# Redesigning a Minibinder against Tubulin-Specific Chaperone A

The target is tubulin-specific chaperone A from *Micromonospora*.

Target sequence: MDSDSEVETLSPEEQAVQDRLLRAREKVSTIQMALNRVEHLLNPDNPYTPAMNTPTVRALLAEVGPGDTAEERRDAMLKLQEKLTLATKEYKAALKEAEEFSS

Starting binder sequence: SSFLEFLIEMLEIAIKYADLKGYKMAKSNYKNEKKILLEDIAKGYISKEAAKKVRALMKKIEKLMKEFEEKMKKLAGQ

Co-folded model of the target and the binder:
């Protein structure tokens, strides 16, 4: 069980922002890895895509369901692109909030 | 190529916010991807035209990595 134990010098508010940053970095990376996998499924001539076979990437691929048809794969790609846009926005927001603690 | 473009955006964000942890993640992902893409180019799995675009994106990434490191050096040195 990973509690939100404080780093020695961080307040609970600072620790929460740092935790959100960590999760946001991981989320954008996970979504991009899933997107690269679907792009390769749509066109095998796309350059190598480094899809990591982690439980998190597999779960995301199962959620968006690229299937076996081009239409299903394109639909999954659009879902992942939308998720990536939102996750990137969340990441930038967490960075801005963290910057305010450092200024 | 799509992944390299993503890494460019992540490096630009890291530069803007001086995000060392985000930079380290992008740098690690780039090193792994570069190794794979260079092997694929050498094996002929990537067309000459696509390889040219890939190399241009790699050059931009390496320039951004240098920019980040110089920014952090300035921040540390005042």
């Amino acid at each position: 069980m990973d509690s939100d134990s404080e780093v020695e010098t961080l307040s609970p508010e600072e620790q929460a922002v740092q935790d959100r940053l960590l999760r946001a970095r991981e989320k954008v990376s996970t979504i991009q890895m899933a997107l690269n996998r679907v792009e390769h499924l749509l066109n095998p001539d796309n350059p190598y895509t480094p899809a990591m076979n982690t439980p998190t990437v597999r779960a995301l691929l199962a959620e968006v369901g690229p299937g076996d048809t081009a239409e299903e794969r394109r639909d999954a790609m659009l879902k992942l692109q939308e998720k990536l846009t939102l996750a990137t926005k969340e990441y930038k927001a967490a960075l801005k909030e963290a910057e305010e603690f450092s200024s | 190529s799509s992944f390299l473009e993503f890494l460019i955006e992540m490096l630009e964000i890291a530069i803007k916010y001086a995000d060392l942890k985000g930079y380290k993640m992008a740098k690690s992902n780039y090193k792994n991807e570069k190794k794979i893409l260079l092997e694929d180019i050498a094996k002929g799995y990537i067309s000459k035209e696509a390889a040219k675009k890939v190399r241009a994106l790699m050059k931009k990434i390496e320039k951004l990595m240098k920019e980040f490191e110089e920014k952090m050096k300035k921040l540390a040195g005042q």

The structures and binding effects described here were all computed, not measured.

## S2→N / M10→V

The first design carried two mutations in the binder's helix 1. S2 made only slight contact with the target's Q32, N36 and E39, while M10 lay against the target's Y91. Here is the reading on S2→N / M10→V: probably a loss in affinity, so the starting design remained the incumbent. Neither N2 nor V10 settled into a reliable modelled position. Valine is shorter than methionine and may have covered Y91 less well, but the two mutations were not separated.

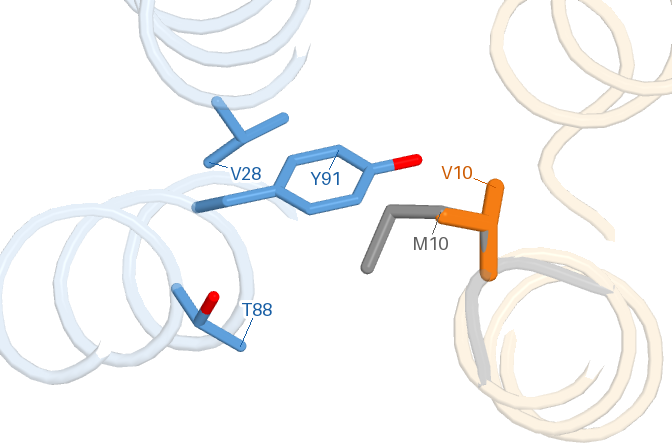
M10→V, laid onto the earlier design's pose, with the old side chain in gray, the new one in orange and target residues V28, T88 and Y91 in blue. Throughout, dashed lines are the polar contacts of just the one model drawn; the discussion ignores those that don't recur across predictions.

## Y17→F / K21→Q

Y17, near the end of helix 1, lay against the target's L95. K21, at the start of helix 2, rested on the target's R25, placing two positive charges close together. With Y17→F / K21→Q in place, binding to the target was predicted to be far stronger than for the incumbent, and both mutations were carried forward. F17 kept L95 and added K96, Q21 stayed on R25, the binder's S2 hydrogen-bonded to Q32, and its F3 reached M52. Relief of the repulsion between K21 and R25 is a plausible contributor, though the pair was tested only together.

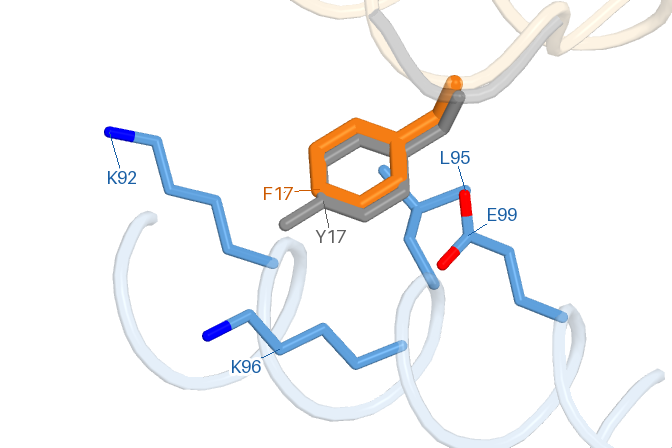
Y17→F beside target residues K92, L95, K96 and E99.

## D19→E / Q21→L

D19 sat in the loop between the first two helices, where it formed a salt bridge with the target's R25, hydrogen-bonded to Y91 and touched L95. Q21, newly installed, also lay on R25. Carrying D19→E / Q21→L, the binder was probably a much weaker one than the incumbent, which was kept. Neither new side chain could be placed with confidence. Glutamate preserves the negative charge but is longer, so the loss may reflect a poorer fit around R25; leucine's loss of polarity could equally have mattered.

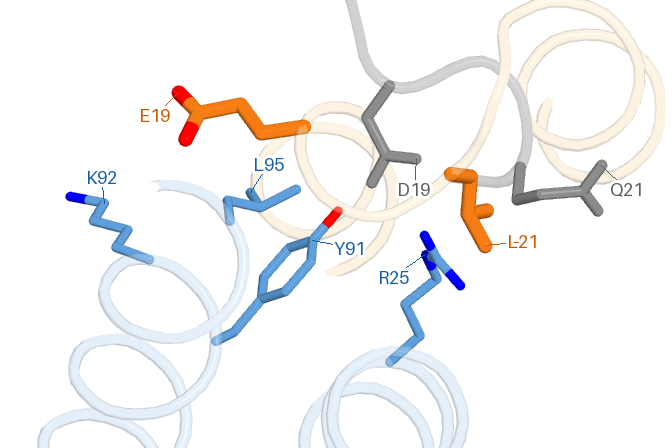
Q21→L and D19→E, laid onto the earlier design's pose, with target residues R25, Y91, K92 and L95.

## F3→M

F3, near the start of helix 1, touched the target's Q32, M33, N36 and M52. This design replaced its rigid ring with a flexible, unbranched chain. In comparison to the incumbent, the binder carrying F3→M showed a large predicted gain in affinity for the target, and the mutation was carried forward. M3 kept only Q32 and N36. Elsewhere, the binder's F6 gained L84 but lost S29, and the binder's E33 lost a hydrogen bond to T49. Direct contacts alone do not account for the gain; methionine's flexibility may have let the neighboring side chains settle better.

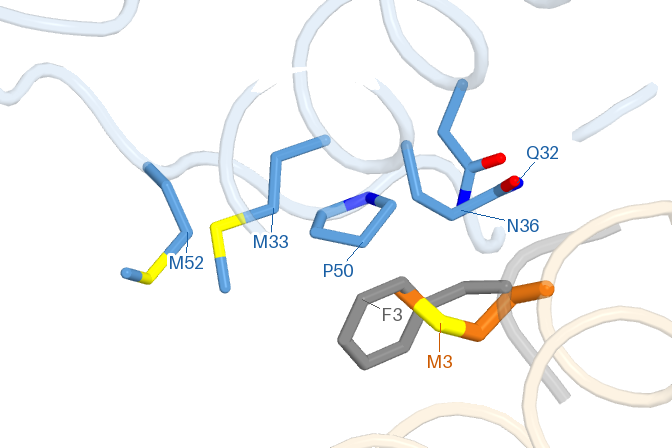
F3→M beside target residues Q32, M33, N36, P50 and M52.

## M25→Q / I46→W

M25, in helix 2, lay on the target's R25. I46, in a loop, had no steady contact with the target. The M25→Q / I46→W variant was predicted to bind far less strongly, and the incumbent stayed in place. Yet Q25 still touched R25, and W46 gained a contact with the target's P47. The modelled contacts therefore do not explain the loss, nor do they show which mutation caused it.

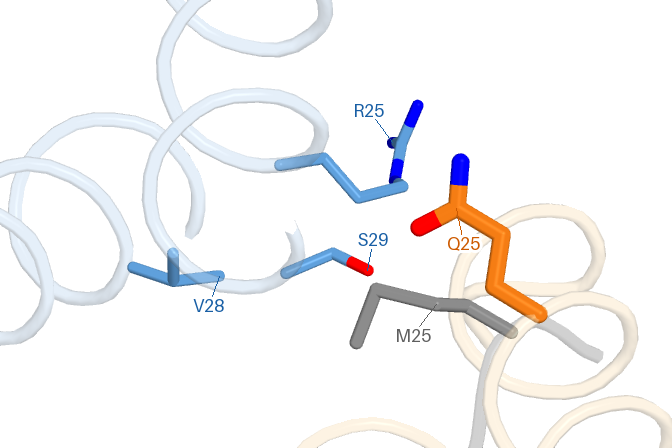
M25→Q beside target residues R25, V28 and S29.

## F17→N / D40→M

In the incumbent, F17 covered the target's L95, K96 and E99. D40, at the far end of helix 2, only grazed P47. The reading on F17→N / D40→M: probably a large loss in affinity, and the incumbent was retained. Neither replacement had a dependable modelled position. Asparagine is small and polar, so it probably could not replace the hydrophobic contact of phenylalanine with L95, although the change at D40 clouds the comparison.

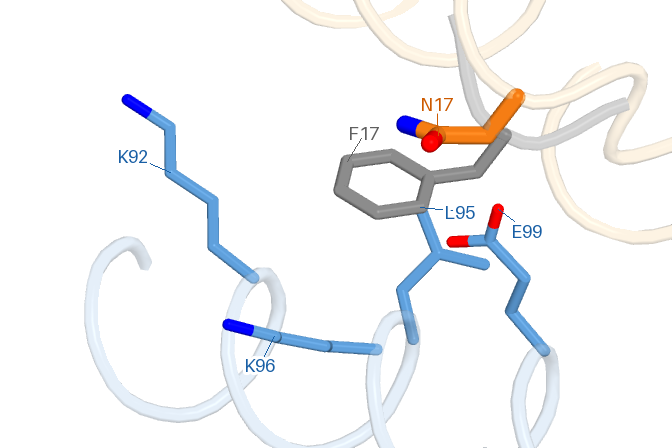
F17→N beside target residues K92, L95, K96 and E99.

## F17→E

Here position 17 was changed alone. F17's ring still lay over L95, K96 and E99, and the mutation put a negative charge in its place, close to the target's lysines but also to its E99. With F17→E in place, binding to the target was predicted to be far weaker than for the incumbent, which did not change. E17 was not confidently placed. The likely reason is the loss of hydrophobic contact with L95, which any attraction to the lysines evidently did not repay in the prediction.

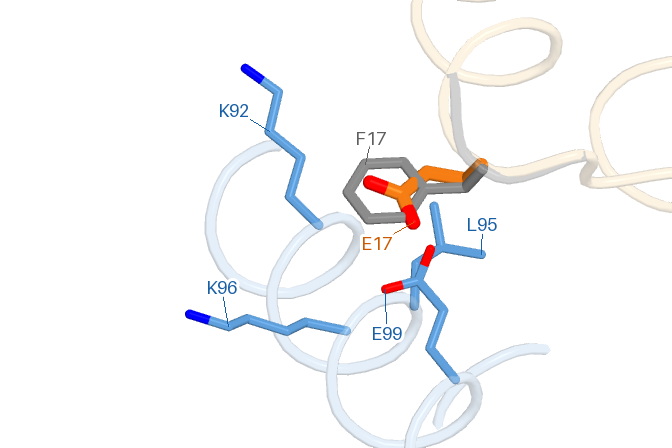
F17→E, laid onto the earlier design's pose, with target residues K92, L95, K96 and E99.

## F6→Y

F6, in helix 1, touched the target's V28, Q32 and L84. Tyrosine keeps the aromatic ring and adds a hydroxyl group. Carrying F6→Y, the binder was probably a much weaker one than the incumbent, which was kept. Y6 held V28 and Q32 but lost L84, and F17 lost K96. Two gains, a salt bridge from the binder's E9 to K92 and a contact from M10 to V28, did not compensate. The added polar group was probably poorly suited to a site lined partly by V28 and L84.

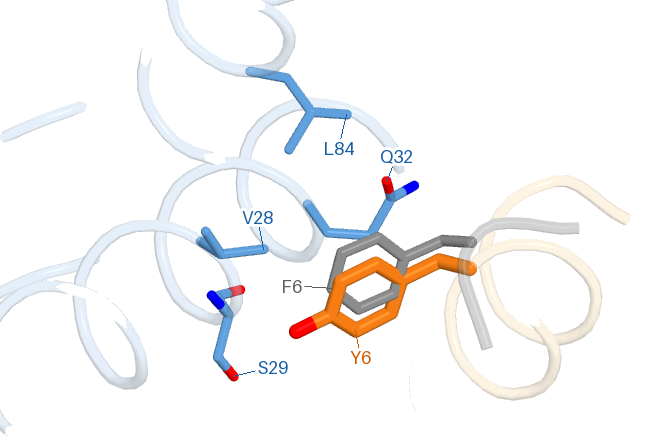
F6→Y beside target residues V28, S29, Q32 and L84.

## M3→V

M3 touched the target's Q32 and N36. Valine is also hydrophobic, but shorter and branched close to the backbone. In comparison to the incumbent, the binder carrying M3→V showed a large predicted loss of affinity for the target, and M3 was retained. V3 had no reliable position in the model. Its shorter reach may have left Q32 and N36 poorly covered.

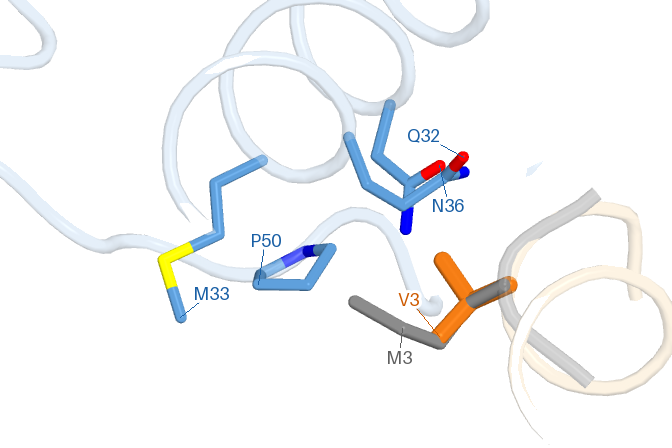
M3→V, laid onto the earlier design's pose, with target residues Q32, M33, N36 and P50.

## F6→M / L37→K

F6 again started from its contacts with V28, Q32 and L84, while L37, in helix 2, had no steady contact with the target. The F6→M / L37→K variant probably bound far less strongly, leaving the incumbent unchanged. Neither new side chain was placed with confidence. Methionine is hydrophobic but lacks an aromatic ring, which may have weakened the contact at position 6; the added lysine prevents a firm assignment.

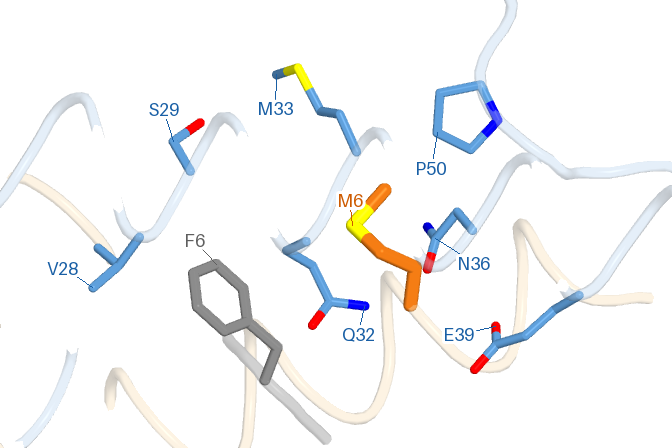
F6→M, laid onto the earlier design's pose, with target residues V28, S29, Q32, M33, N36, E39 and P50.

## F6→L

This design tested another hydrophobic side chain at position 6, with no second mutation. F6's ring touched V28, Q32 and L84; leucine is smaller and not aromatic. The reading on F6→L: probably a large loss in affinity, so F6 was kept. L6 could not be positioned reliably. Hydrophobicity alone was apparently not enough here, and the smaller side chain probably filled the site less completely.

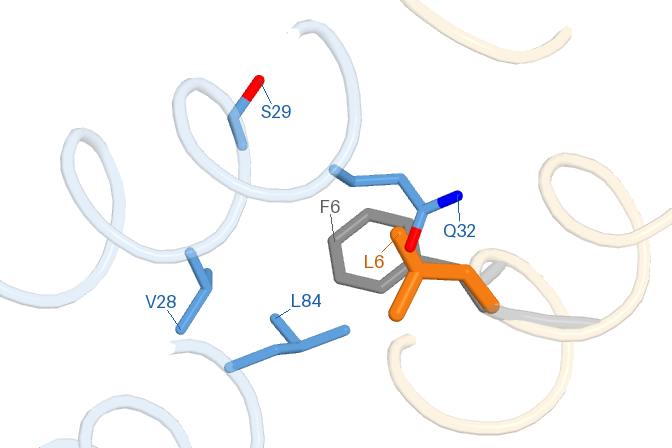
F6→L, laid onto the earlier design's pose, with target residues V28, S29, Q32 and L84.

## S1→A / F6→K

S1, at the binder's first position, had no steady contact with the target. F6 still touched V28, Q32 and L84, and lysine would bring a positive charge to that site. With S1→A / F6→K in place, binding to the target was predicted to be far weaker than for the incumbent, which stood. Neither A1 nor K6 had a trustworthy position. A charged chain near V28 and L84 is the likelier problem, though S1→A was not tested separately.

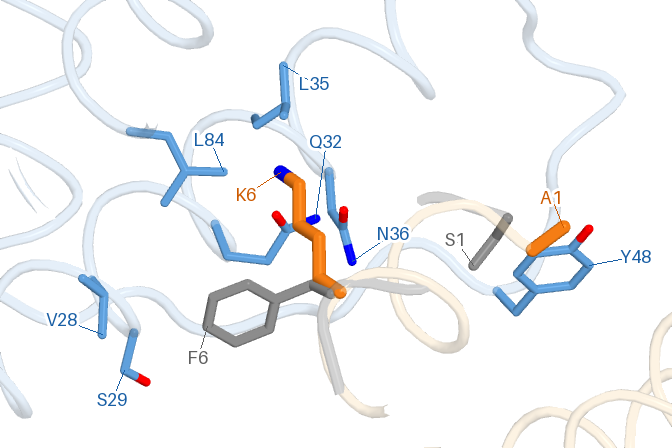
F6→K and S1→A, laid onto the earlier design's pose, with target residues V28, S29, Q32, L35, N36, Y48 and L84.

## M3→R / F6→Y

This design placed a long, positively charged side chain at position 3, where M3 touched Q32 and N36, and returned to tyrosine at position 6, where F6 touched V28, Q32 and L84. Carrying M3→R / F6→Y, the binder was probably a much weaker one than the incumbent, which was retained. The pose shifted. R3 made only faint contact with M33, N36 and M52, Y6 kept just Q32, and S2 lost its hydrogen bonds to Q32 and N36. Since F6→Y alone had already been predicted to cost much affinity, the effect of M3→R remains unresolved.

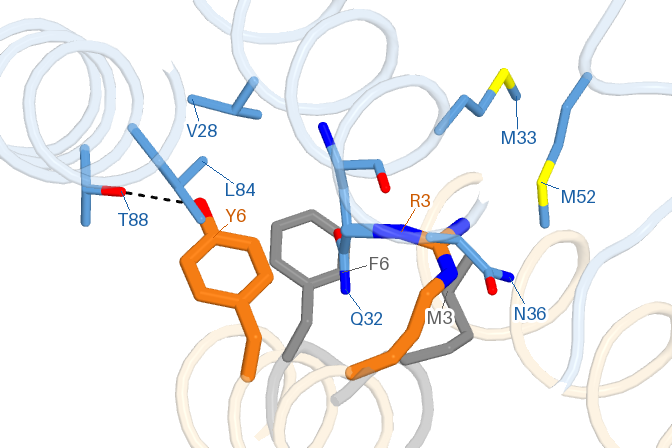
F6→Y and M3→R beside target residues V28, Q32, M33, N36, M52, L84 and T88.

## L37→R / Y45→H

Neither L37, in helix 2, nor Y45, in the following loop, had steady contact with the target. In comparison to the incumbent, the binder carrying L37→R / Y45→H showed a large predicted loss of affinity for the target, and neither mutation was kept. R37 gained a contact with P47 and M25 one with S29, while H45 still touched nothing steadily. These contacts do not explain the loss.

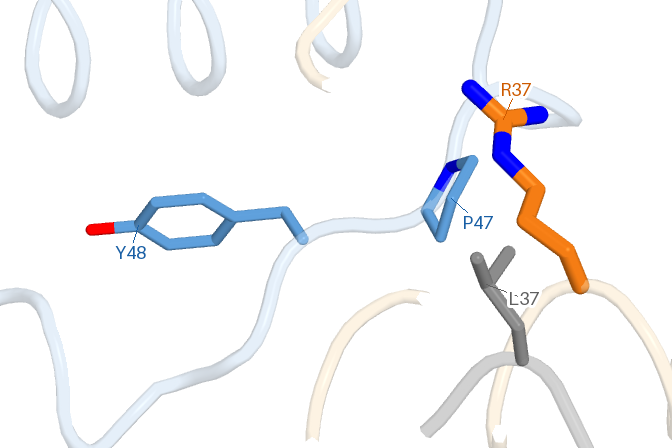
L37→R beside target residues P47 and Y48.

## D19→G / I36→R

D19 again held its salt bridge with R25, its hydrogen bond to Y91 and its contact with L95. I36, in helix 2, only brushed P47. The D19→G / I36→R variant was predicted to bind far less strongly, and the incumbent stayed. The binder took up a different pose, in which G19 lay only lightly against the target's E39 and R36 had no steady contact. Glycine has no side chain with which to form the salt bridge, a likely contributor, but I36→R may also have played a part.

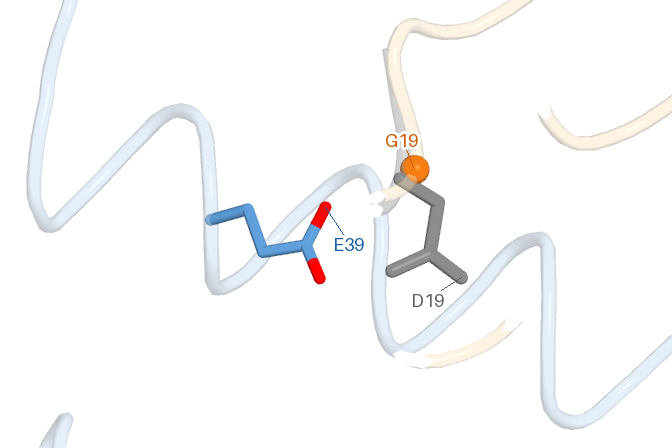
D19→G, with the old binder laid onto the new pose, and target residue E39.

## M10→I

M10 lay against the target's Y91. Isoleucine is similarly hydrophobic, but branched and less flexible. The reading on M10→I: probably a large loss in affinity, and M10 was kept. I10 still touched Y91, but the pose shifted and S2 lost its hydrogen bond to N36. The stiffer side chain may have fitted less well against Y91.

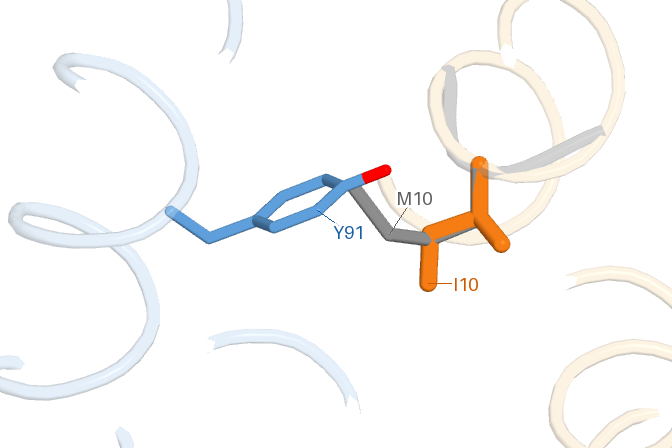
M10→I, with the old binder laid onto the new pose, and target residue Y91.

## S1→F

S1 had no steady contact with the target, and phenylalanine offered a large hydrophobic ring in its place. With S1→F in place, binding to the target was predicted to be far weaker than for the incumbent, which was left unaltered. F1 did reach P47, but F6 lost L84. The new contact probably did not repay the disturbance at F6.

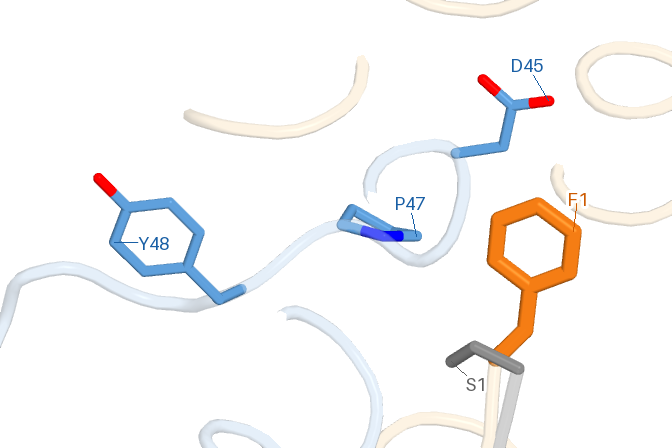
S1→F beside target residues D45, P47 and Y48.

## The final design

The best design overall was the starting binder with F3→M, Y17→F and K21→Q. It was predicted to bind far more strongly than the start.

Final binder sequence: SSMLEFLIEMLEIAIKFADLQGYKMAKSNYKNEKKILLEDIAKGYISKEAAKKVRALMKKIEKLMKEFEEKMKKLAGQ

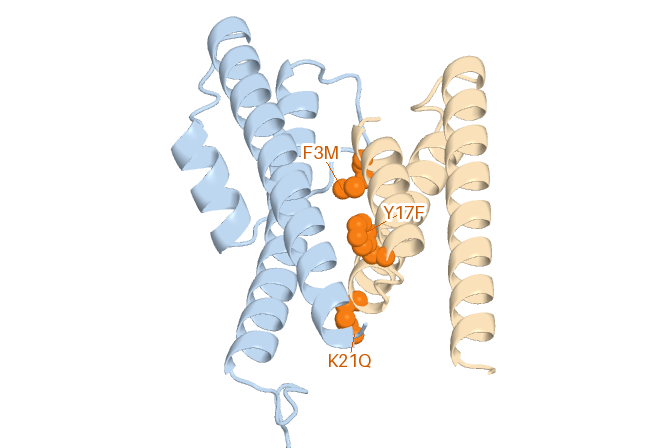
The whole final complex, with the target in pale blue, the binder in pale orange and the side chains that differ from the start as orange spheres.

## What this target wants from a binder

The predictions favor a helix 1 with hydrophobic side chains of specific shapes. Position 6 calls for phenylalanine, against V28, Q32 and L84: tyrosine and leucine each lost when tested alone, and methionine and lysine lost in company. Position 17 also favors phenylalanine, over L95, K96 and E99; glutamate alone lost heavily. Methionine suits position 3, beside Q32 and N36, better than phenylalanine or valine, and suits position 10, against Y91, better than isoleucine. I13, on Y91 and K92, was never varied.

Polar groups matter at the edges. S2 hydrogen-bonds to Q32, N36 and E39. D19 pairs with R25, and both designs that replaced it lost, though each carried a second mutation. Near R25, glutamine at position 21 was part of a gain and leucine part of a loss, so a neutral polar side chain is a reasonable but unproven choice. M25 is best left alone for now, since its only test was confounded.

The predictions advise against putting charge at positions 6 or 17, and against assuming that extra contacts help. Mutations at positions 1, 37 and 46 each reached P47, yet every design carrying one was predicted to bind far more weakly.